User: The target is a DUF5049 domain-containing protein from Eubacteriales: MTDTKERIKAGVKYVASTGITNMFDSPMVQRIAFDNGYYELVNFIEEHKKEYGHLILTGDFPEDFEP

The starting binder is a nanobody: QVQLQESGGGLVMTGGSLRLSCAVSGRTSSILTMAWFRQAPGKEREFVSGMLWALGYTYSADSVKDRFTISRDKTKNTVYLQMNSLKPEDTAVYYCAAGSSAGGPSQTDEEGYNYWGQGTQVTVSS

Predicted starting complex, target first:
Amino acid sequence: MTDTKERIKAGVKYVASTGITNMFDSPMVQRIAFDNGYYELVNFIEEHKKEYGHLILTGDFPEDFEP
Amino acid sequence: QVQLQESGGGLVMTGGSLRLSCAVSGRTSSILTMAWFRQAPGKEREFVSGMLWALGYTYSADSVKDRFTISRDKTKNTVYLQMNSLKPEDTAVYYCAAGSSAGGPSQTDEEGYNYWGQGTQVTVSS
């Protein structure tokens, strides 16, 4: 797992821990991530919405995905 | 379809501990979130603790976050709620819930959960 992928997951862990939003509410996830310095997650959702959904549902990035 | 069955409820003294279990069966690959809710007599059902099923990341209500811990064992398809330092106000029926919809407003809102167990009674005596 690349360093960028680890930072994306750290952002997901943080946003999930707040309990504020459904994790598929991408605008709200991005807002919470941005306000708390998880910029890699913000960019990932912006550029790779399908891959974000895959991560939330399966716990894994798609096999050939590179951020 | 997803089926949920709670167990582990009972009578416990103030300050005691209980561990609830929720057996999950059916089409578990569609589960996004798992949570515990509780309902005391005459009160609305309230969120206790929840998690993202696949990633295992957790979140808990402020009133219980330093006493209750949600966990799961994916190999057994089971969710747990470890309840420590129990108080009489924790007396309630505890429900396991699963969400497979992306449409709910938040992960603490019961409307985001579309499968529910029958509940297990927890009674904390003084």

Where do they meet?

Advisor: The site combines helical target residues, including Val12, Lys13, Ala16, Ser17 and Leu55 to Thr58, with a loop from Gly19 to Asp25. The binder's CDR2 lies against the helices, while CDR1 and CDR3 reach the loop. Numbering is sequential along each chain, without an antibody scheme. All structures and binding effects here are computed, not measured in a laboratory.

User: Call the best design so far the parent. The first mutant has A102L and Q107Y in CDR3. Ala102 has no steady contact, and Gln107 grazes target Ala16, Gly19 and Thr21 to Met23. Is this bad news for binding?

Advisor: Neither good nor bad, by prediction, so the parent stays. Tyr107 packs against target Asn22 and Met23 and hydrogen-bonds to the latter's backbone, but binder Thr108 loses target Gly19, possibly cancelling the gain. Leu102 finds no partner.

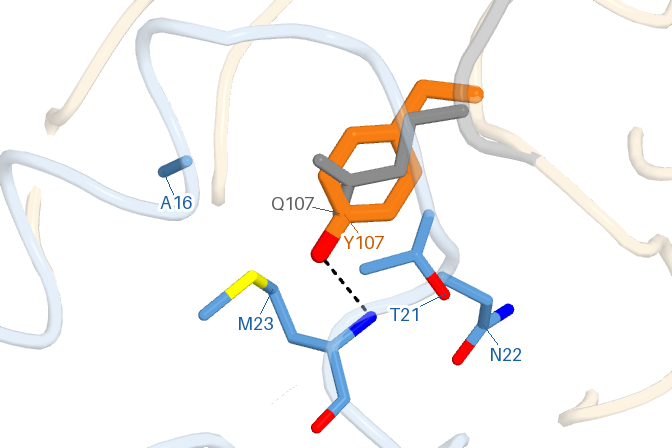
Q107Y near target Ala16, Thr21, Asn22 and Met23, with the old side chain gray, the new one orange and target residues blue. Here and below, any dashes link polar atoms that lie close in one sampled model; only those that persist from model to model count as bonds in the text.

User: Would it bind better or worse after L32V and A102R? Leu32, in CDR1, rests on target Phe24, while Ala102 is unengaged.

Advisor: Better, the predictions say, and this becomes the parent. Val32 keeps Phe24, Arg102 brushes target Asn22, and binder Leu55 gains contact with target Leu55. The shorter valine may let the loops settle closer, but neither edit can be credited alone.

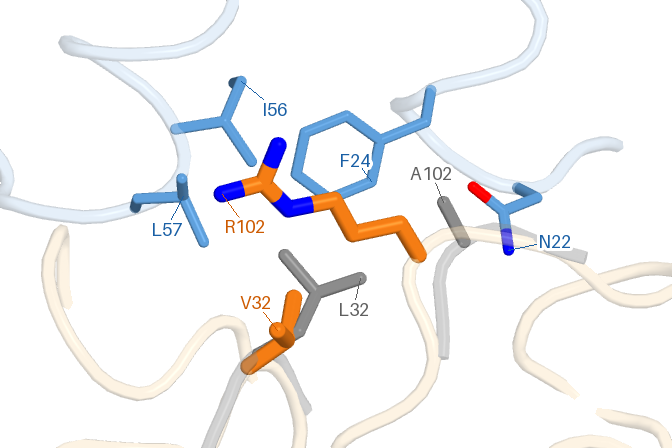
L32V and A102R with target Asn22, Phe24, Ile56 and Leu57.

User: What's the verdict on Y57M? This CDR2 tyrosine lies against target Val12 and Lys13.

Advisor: Unfavourable, with much weaker predicted binding. Met57 keeps both contacts and even reaches target Lys9. A flexible chain probably covers this helix face less well than tyrosine's flat, rigid ring.

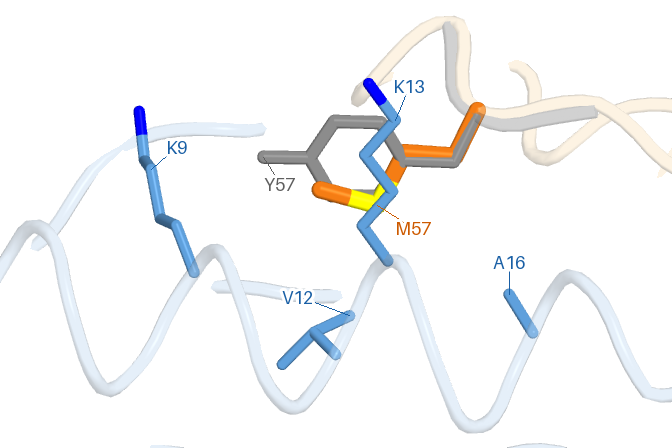
Y57M with target Lys9, Val12, Lys13 and Ala16.

User: Is G104A bad news? Gly104, in CDR3, only skims target Asn22.

Advisor: No, neither good nor bad: modelled binding is similar, and the edit isn't kept. Ala104 hydrogen-bonds to Asn22 through its backbone, and there seems to be room for a methyl group.

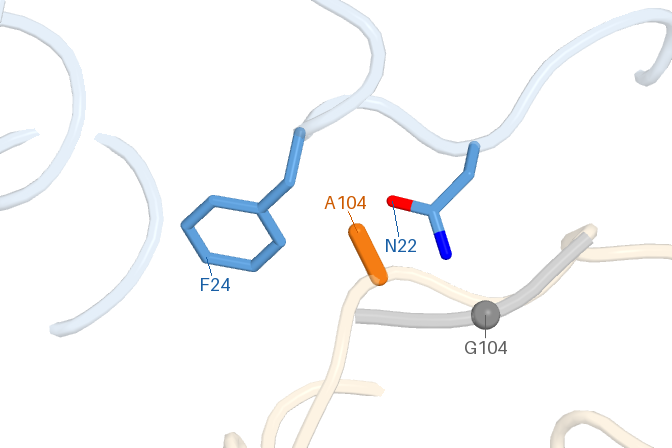
G104A near target Asn22 and Phe24, with the old binder laid onto the new pose.

User: Better or worse after Y57F with G104Y? Tyr57 covers target Val12 and Lys13, and Gly104 skims Asn22.

Advisor: Worse, according to the prediction. Phe57 keeps both contacts, Tyr104 grazes target Asp25, and binder Gln107 gains hydrogen bonds to the backbone of target Gly19 and Thr21. The missing hydroxyl or the added bulk could be responsible.

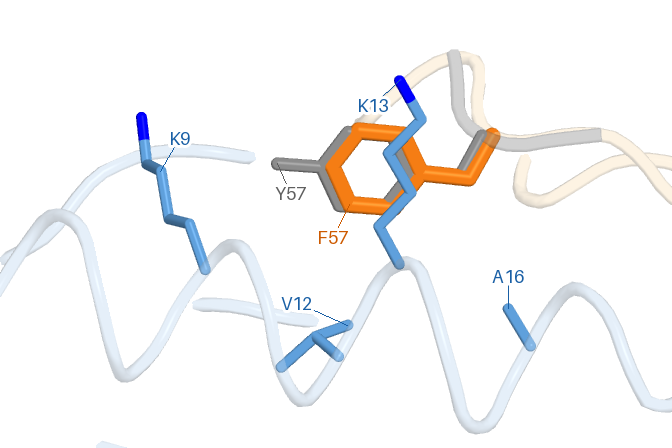
Y57F with target Lys9, Val12, Lys13 and Ala16.

User: And the verdict on Y57V with G104R, replacing those same two residues?

Advisor: Unfavourable, with a large predicted loss. Val57 trades target Val12 for Ala16 and Ser17, keeping Lys13, and Arg104 hardly reaches Asn22. Binder Leu55 loses target Leu55 and Ile56, and binder Tyr59 loses Ala16. That suggests CDR2 sits less well, though either edit could contribute.

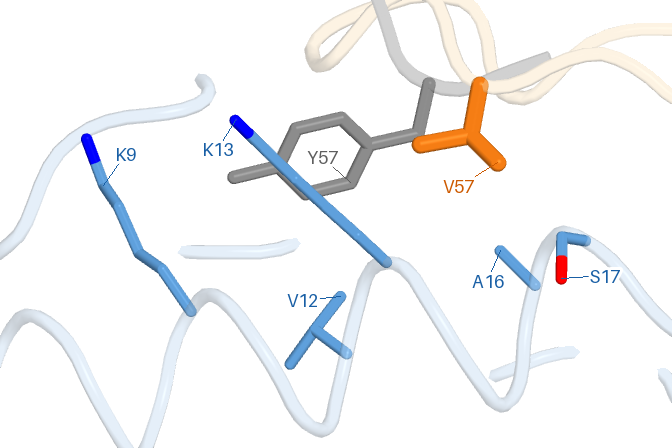
Y57V with target Lys9, Val12, Lys13, Ala16 and Ser17.

User: Ala54, in CDR2, sits against target Thr58. Is A54K bad news?

Advisor: Yes, binding is expected to weaken. Lys54 touches target Leu57 as well as Thr58, but finds no salt bridge. A long, charged side chain probably suits this largely nonpolar spot poorly.

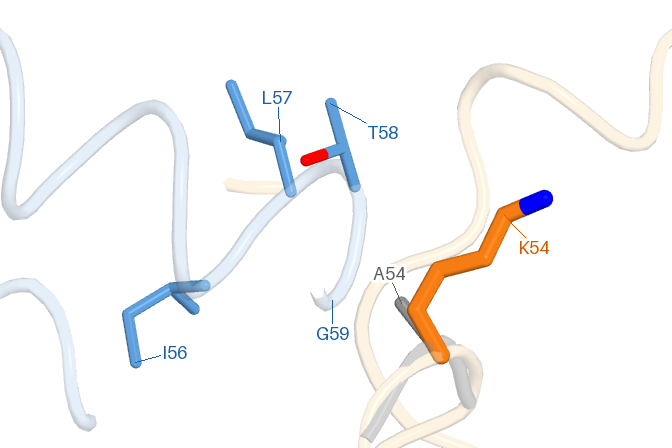
A54K with target Ile56, Leu57, Thr58 and Gly59.

User: Would Y57I alone be better or worse than the tyrosine on target Val12 and Lys13?

Advisor: Worse, as modelled. Ile57 keeps both and adds target Ala16 and Ser17, and binder Gln107 gains Gly19. However, binder Tyr59 loses Ala16 and the two Leu55 residues part. The branched side chain may disturb its neighbours' packing.

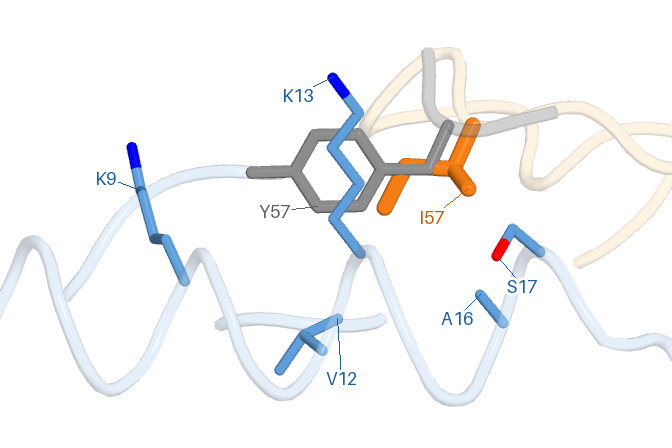
Y57I with target Lys9, Val12, Lys13, Ala16 and Ser17.

User: What's the verdict on G99L, P105E and T108R, all in CDR3? Gly99 has no steady contact, Pro105 shares a backbone hydrogen bond with target Asn22, and Thr108 rests on Gly19.

Advisor: Favourable: predicted binding improves, making this the parent. Leu99 packs against Asn22. Glu105 keeps the backbone bond, though it sits near the like charge of target Asp25. Arg108 retains Gly19 and hydrogen-bonds to the backbone of target Ser17 and Thr18, where a helix end plausibly welcomes positive charge.

Binder Ser100 also gains a backbone bond to Asn22, and Gln107 one to Gly19. A firmer hold on the loop seems to outweigh lost packing on target Ala16, Phe24 and Ile56, but the three edits can't be separated.

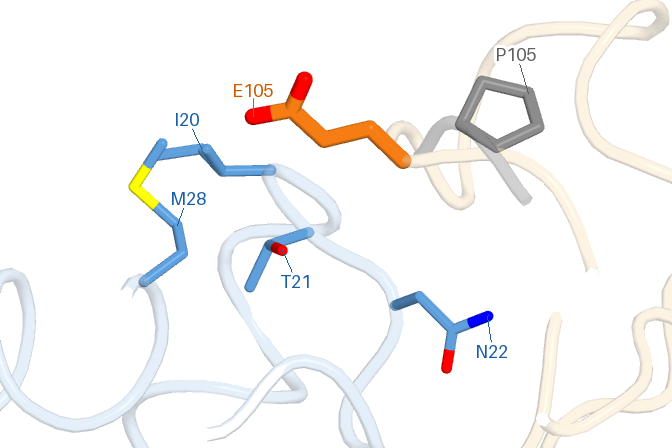
P105E with target Ile20, Thr21, Asn22 and Met28.

User: Are Y57G, Y59A and S106L bad news together? Tyr57 covers target Val12 and Lys13, Tyr59 covers Ser17 and Gly19, and Ser106 brushes Gly19 and Ile20.

Advisor: Yes, the prediction is far worse, and no reliable bound arrangement emerges. Removing both rings probably strips away much of CDR2's packing surface, although Leu106 may contribute too.

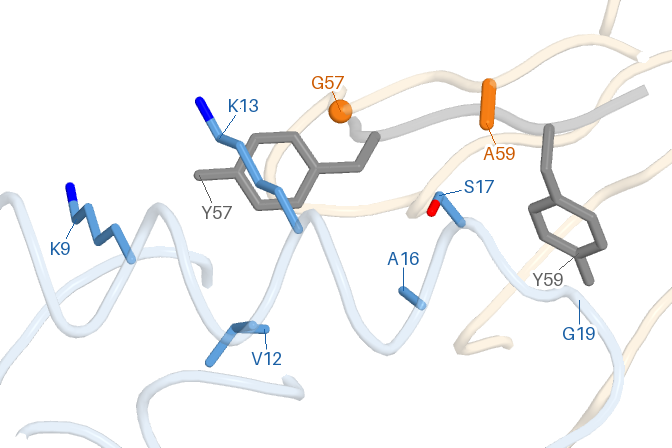
Y59A and Y57G with target Lys9, Val12, Lys13, Ala16, Ser17 and Gly19.

User: Thr33, in CDR1, has no steady target contact. Better or worse after T33S?

Advisor: Better in the prediction, so it is carried forward. Ser33 has no steady contact either, but binder Leu52 regains target Ala16, Glu105's backbone bonds to target Thr21, and binder Gln107 switches a hydrogen bond from Thr21's backbone to Met23's. The effect looks indirect, perhaps because losing a methyl lets neighbouring loops settle.

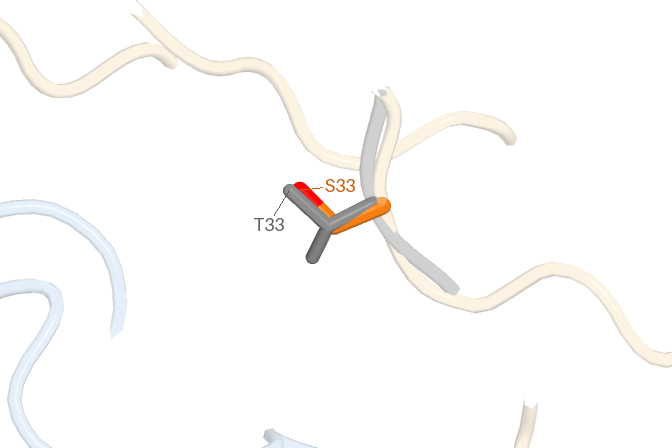
T33S, with no target residue close enough to be drawn.

User: What's the verdict on A54H, replacing the alanine against target Thr58?

Advisor: Unfavourable, with weaker computed binding. His54 packs against target Leu57 and Thr58 and hydrogen-bonds to Leu57's backbone. As with lysine, extra contact doesn't pay, suggesting that a small, nonpolar residue fits best.

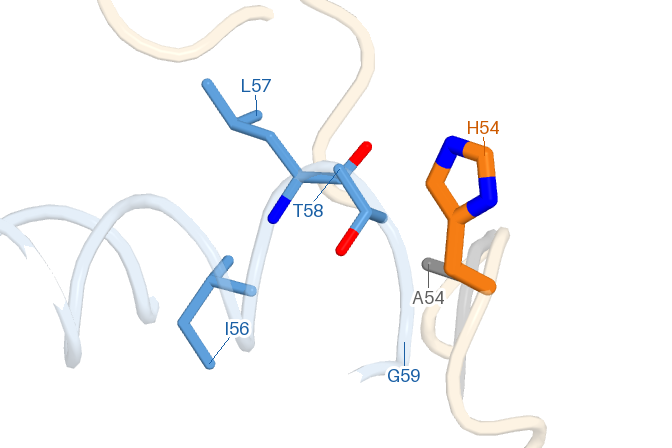
A54H with target Ile56, Leu57, Thr58 and Gly59.

User: In this parent, Gly104's backbone hydrogen-bonds to target Asn22. Is G104Y alone bad news?

Advisor: Yes, predicted binding falls. Tyr104 lies against target Asp25 and loses the bond, and binder Leu99 also leaves Asn22. Binder Val32 moves from target Met23 and Ile56 to Phe24. Binder Arg102 gains Phe24 and Tyr59 gains Ala16, but the ring seems to shift the interface at a net cost.

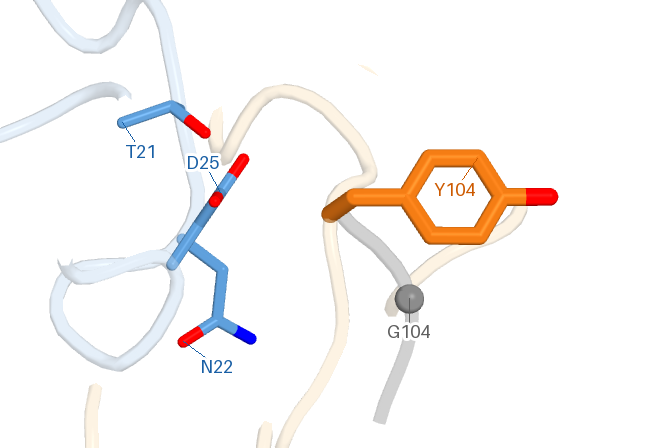
G104Y near target Thr21, Asn22 and Asp25, with the old binder laid onto the new pose.

User: Would this parent do better or worse with both Y57F and G104Y? Tyr57 still covers target Val12 and Lys13, and Gly104 bonds to Asn22.

Advisor: Much worse, the modelling indicates. The contacts change as with G104Y alone, and Phe57 keeps both partners. The steeper drop suggests that Tyr57's hydroxyl matters, though the contacts don't show why.

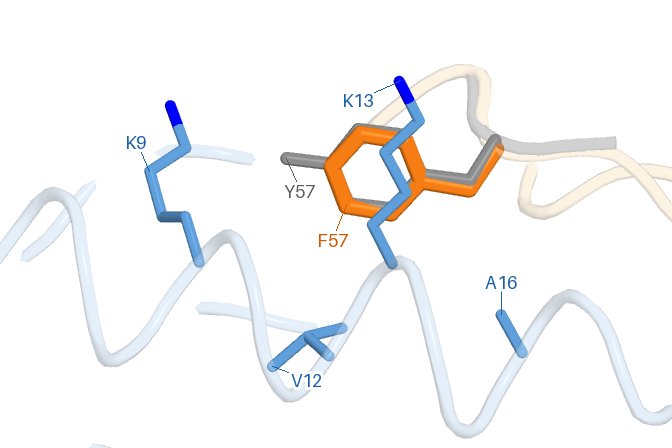
Y57F with target Lys9, Val12, Lys13 and Ala16.

User: Ser101, in CDR3, sits against target Phe24. What's the verdict on S101T?

Advisor: Unfavourable, with far weaker binding expected. Thr101 keeps Phe24, but binder Ser100 and Gly104 both lose their backbone bonds to target Asn22. New contacts elsewhere, including binder Ser33 with target Thr21, don't compensate. Branching so near the backbone may distort CDR3.

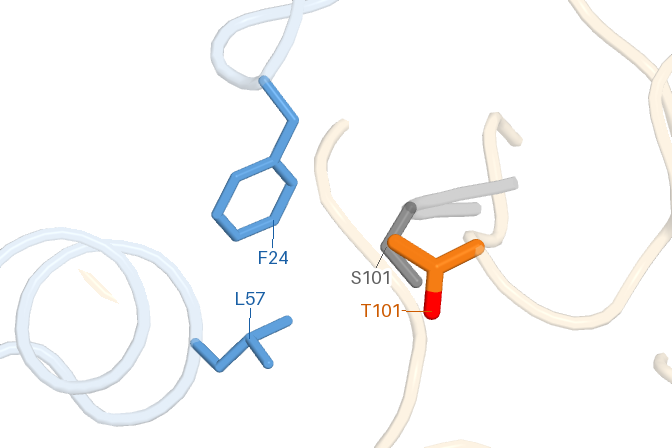
S101T with target Phe24 and Leu57.

User: Is the combination of Y59E, L99F and S100R bad news? Tyr59 rests on target Ser17 and Gly19, Leu99 packs against Asn22, and Ser100's backbone bonds to it.

Advisor: Yes, it is predicted to be much worse, and the binder can't be placed with confidence. Losing a ring while enlarging two residues beside Asn22 could upset both parts of the interface, but no single edit can be blamed.

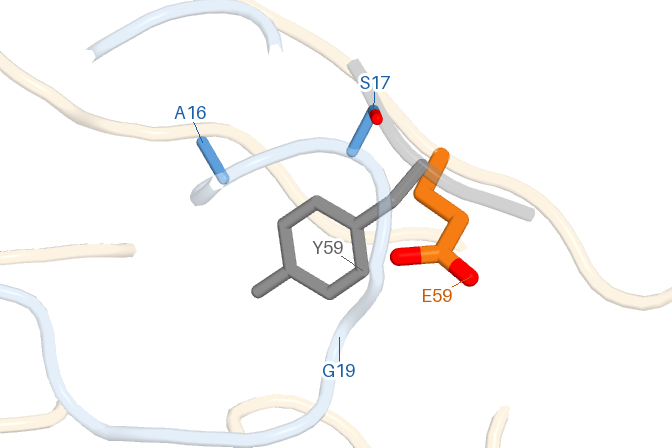
Y59E with target Ala16, Ser17 and Gly19.

User: Better or worse after S30L and G103N? Ser30, in CDR1, grazes target Leu57, and Gly103, in CDR3, grazes Asn22.

Advisor: Far worse, by prediction. Leu30 still only grazes Leu57, while Asn103 gains a backbone bond to Asn22. Binder Val32 trades target Met23 and Ile56 for Phe24, and at target Gly19, binder Tyr59 lets go while Ser106 gains a bond. CDR3 may need glycine's flexibility, but these contacts don't explain so large a drop.

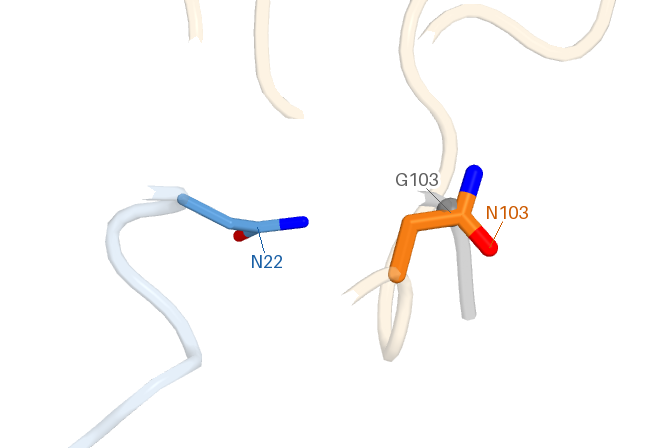
G103N with target Asn22.

User: What's the verdict on S100T with G104Y? Both old residues bond to target Asn22 through their backbones.

Advisor: Neutral. Predicted binding is about unchanged, and the parent stays. Both bonds disappear, along with Leu99's packing, and Thr100 has no steady contact. Tyr104, however, lies against target Asp25 and makes a backbone bond to Thr21, while binder Ala54 gains target Leu57 and Tyr57 gains Ala16. Thr100 seems to offset the cost of G104Y, perhaps by repositioning the loop.

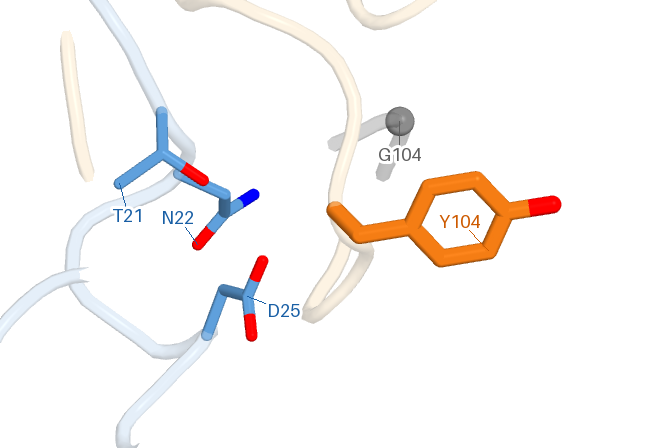
G104Y near target Thr21, Asn22 and Asp25, with the old binder laid onto the new pose.

User: Are T28I, Y57F and G104Y bad news together? Thr28, in CDR1, has no steady contact, Tyr57 covers target Val12 and Lys13, and Gly104 bonds to Asn22.

Advisor: Yes, computed binding drops sharply. Ile28 is unengaged, Phe57 keeps its partners, and Tyr104 again favours target Asp25 over Asn22. Binder Ser106 gains bonds to the backbone of target Gly19 and Ile20. The other two edits already fare this poorly together, so T28I offers no apparent rescue.

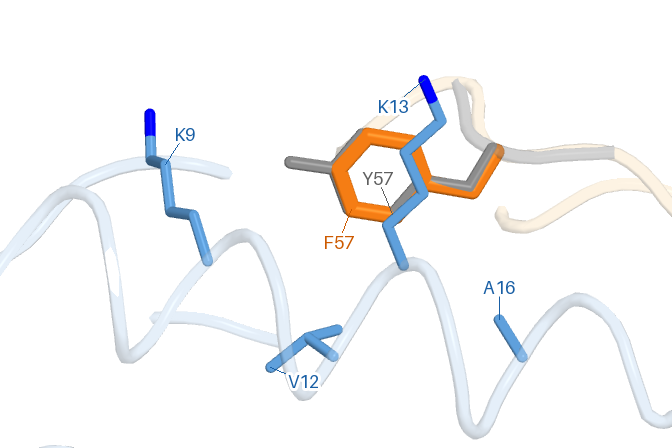
Y57F with target Lys9, Val12, Lys13 and Ala16.

User: Which design is best overall?

Advisor: The one carrying L32V, T33S, G99L, A102R, P105E and T108R. It is predicted to bind far better than the starting nanobody, with a confidently modelled interface.

Its sequence is: QVQLQESGGGLVMTGGSLRLSCAVSGRTSSIVSMAWFRQAPGKEREFVSGMLWALGYTYSADSVKDRFTISRDKTKNTVYLQMNSLKPEDTAVYYCAALSSRGGESQRDEEGYNYWGQGTQVTVSS

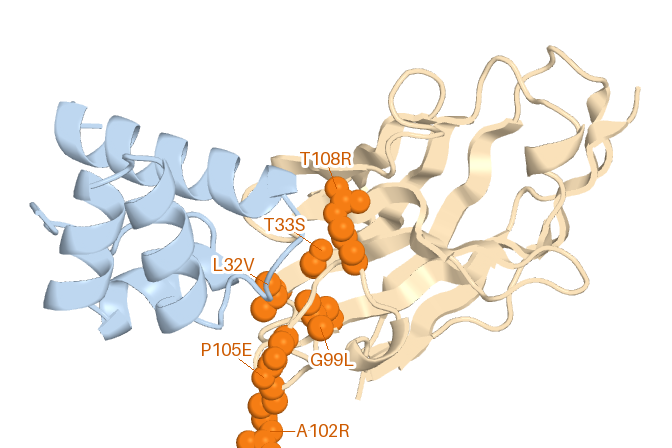
The whole final complex, with the target pale blue, the binder pale orange and side chains that differ from the start as orange spheres.

User: What does this target want from a binder?

Advisor: On the helices, the predictions favour tyrosine at binder position 57, over target Val12 and Lys13, and small Ala54 against target Thr58. Binder Tyr59 covers target Ser17 and Gly19, though it is only ever changed alongside other residues. Binder Val32, Leu52 and Leu55 supply nonpolar packing on target Met23, Ile56, Ala16 and Leu55, with little Ser33 helping indirectly.

On the target's loop, they favour a CDR3 rich in backbone hydrogen bonds. Binder Ser100, Gly104 and Glu105 hold target Asn22, with Leu99 packed alongside. Binder Gln107 and Arg108 use polar side chains and backbone to engage target Thr18, Gly19 and Met23, while unbranched Ser101 meets target Phe24.

The predictions argue against replacing binder Tyr57, even with phenylalanine, putting large polar residues at 54, branching at 101, or placing tyrosine at 104 without a compensating edit. Extra contacts alone don't ensure better predicted binding, particularly when they displace existing ones.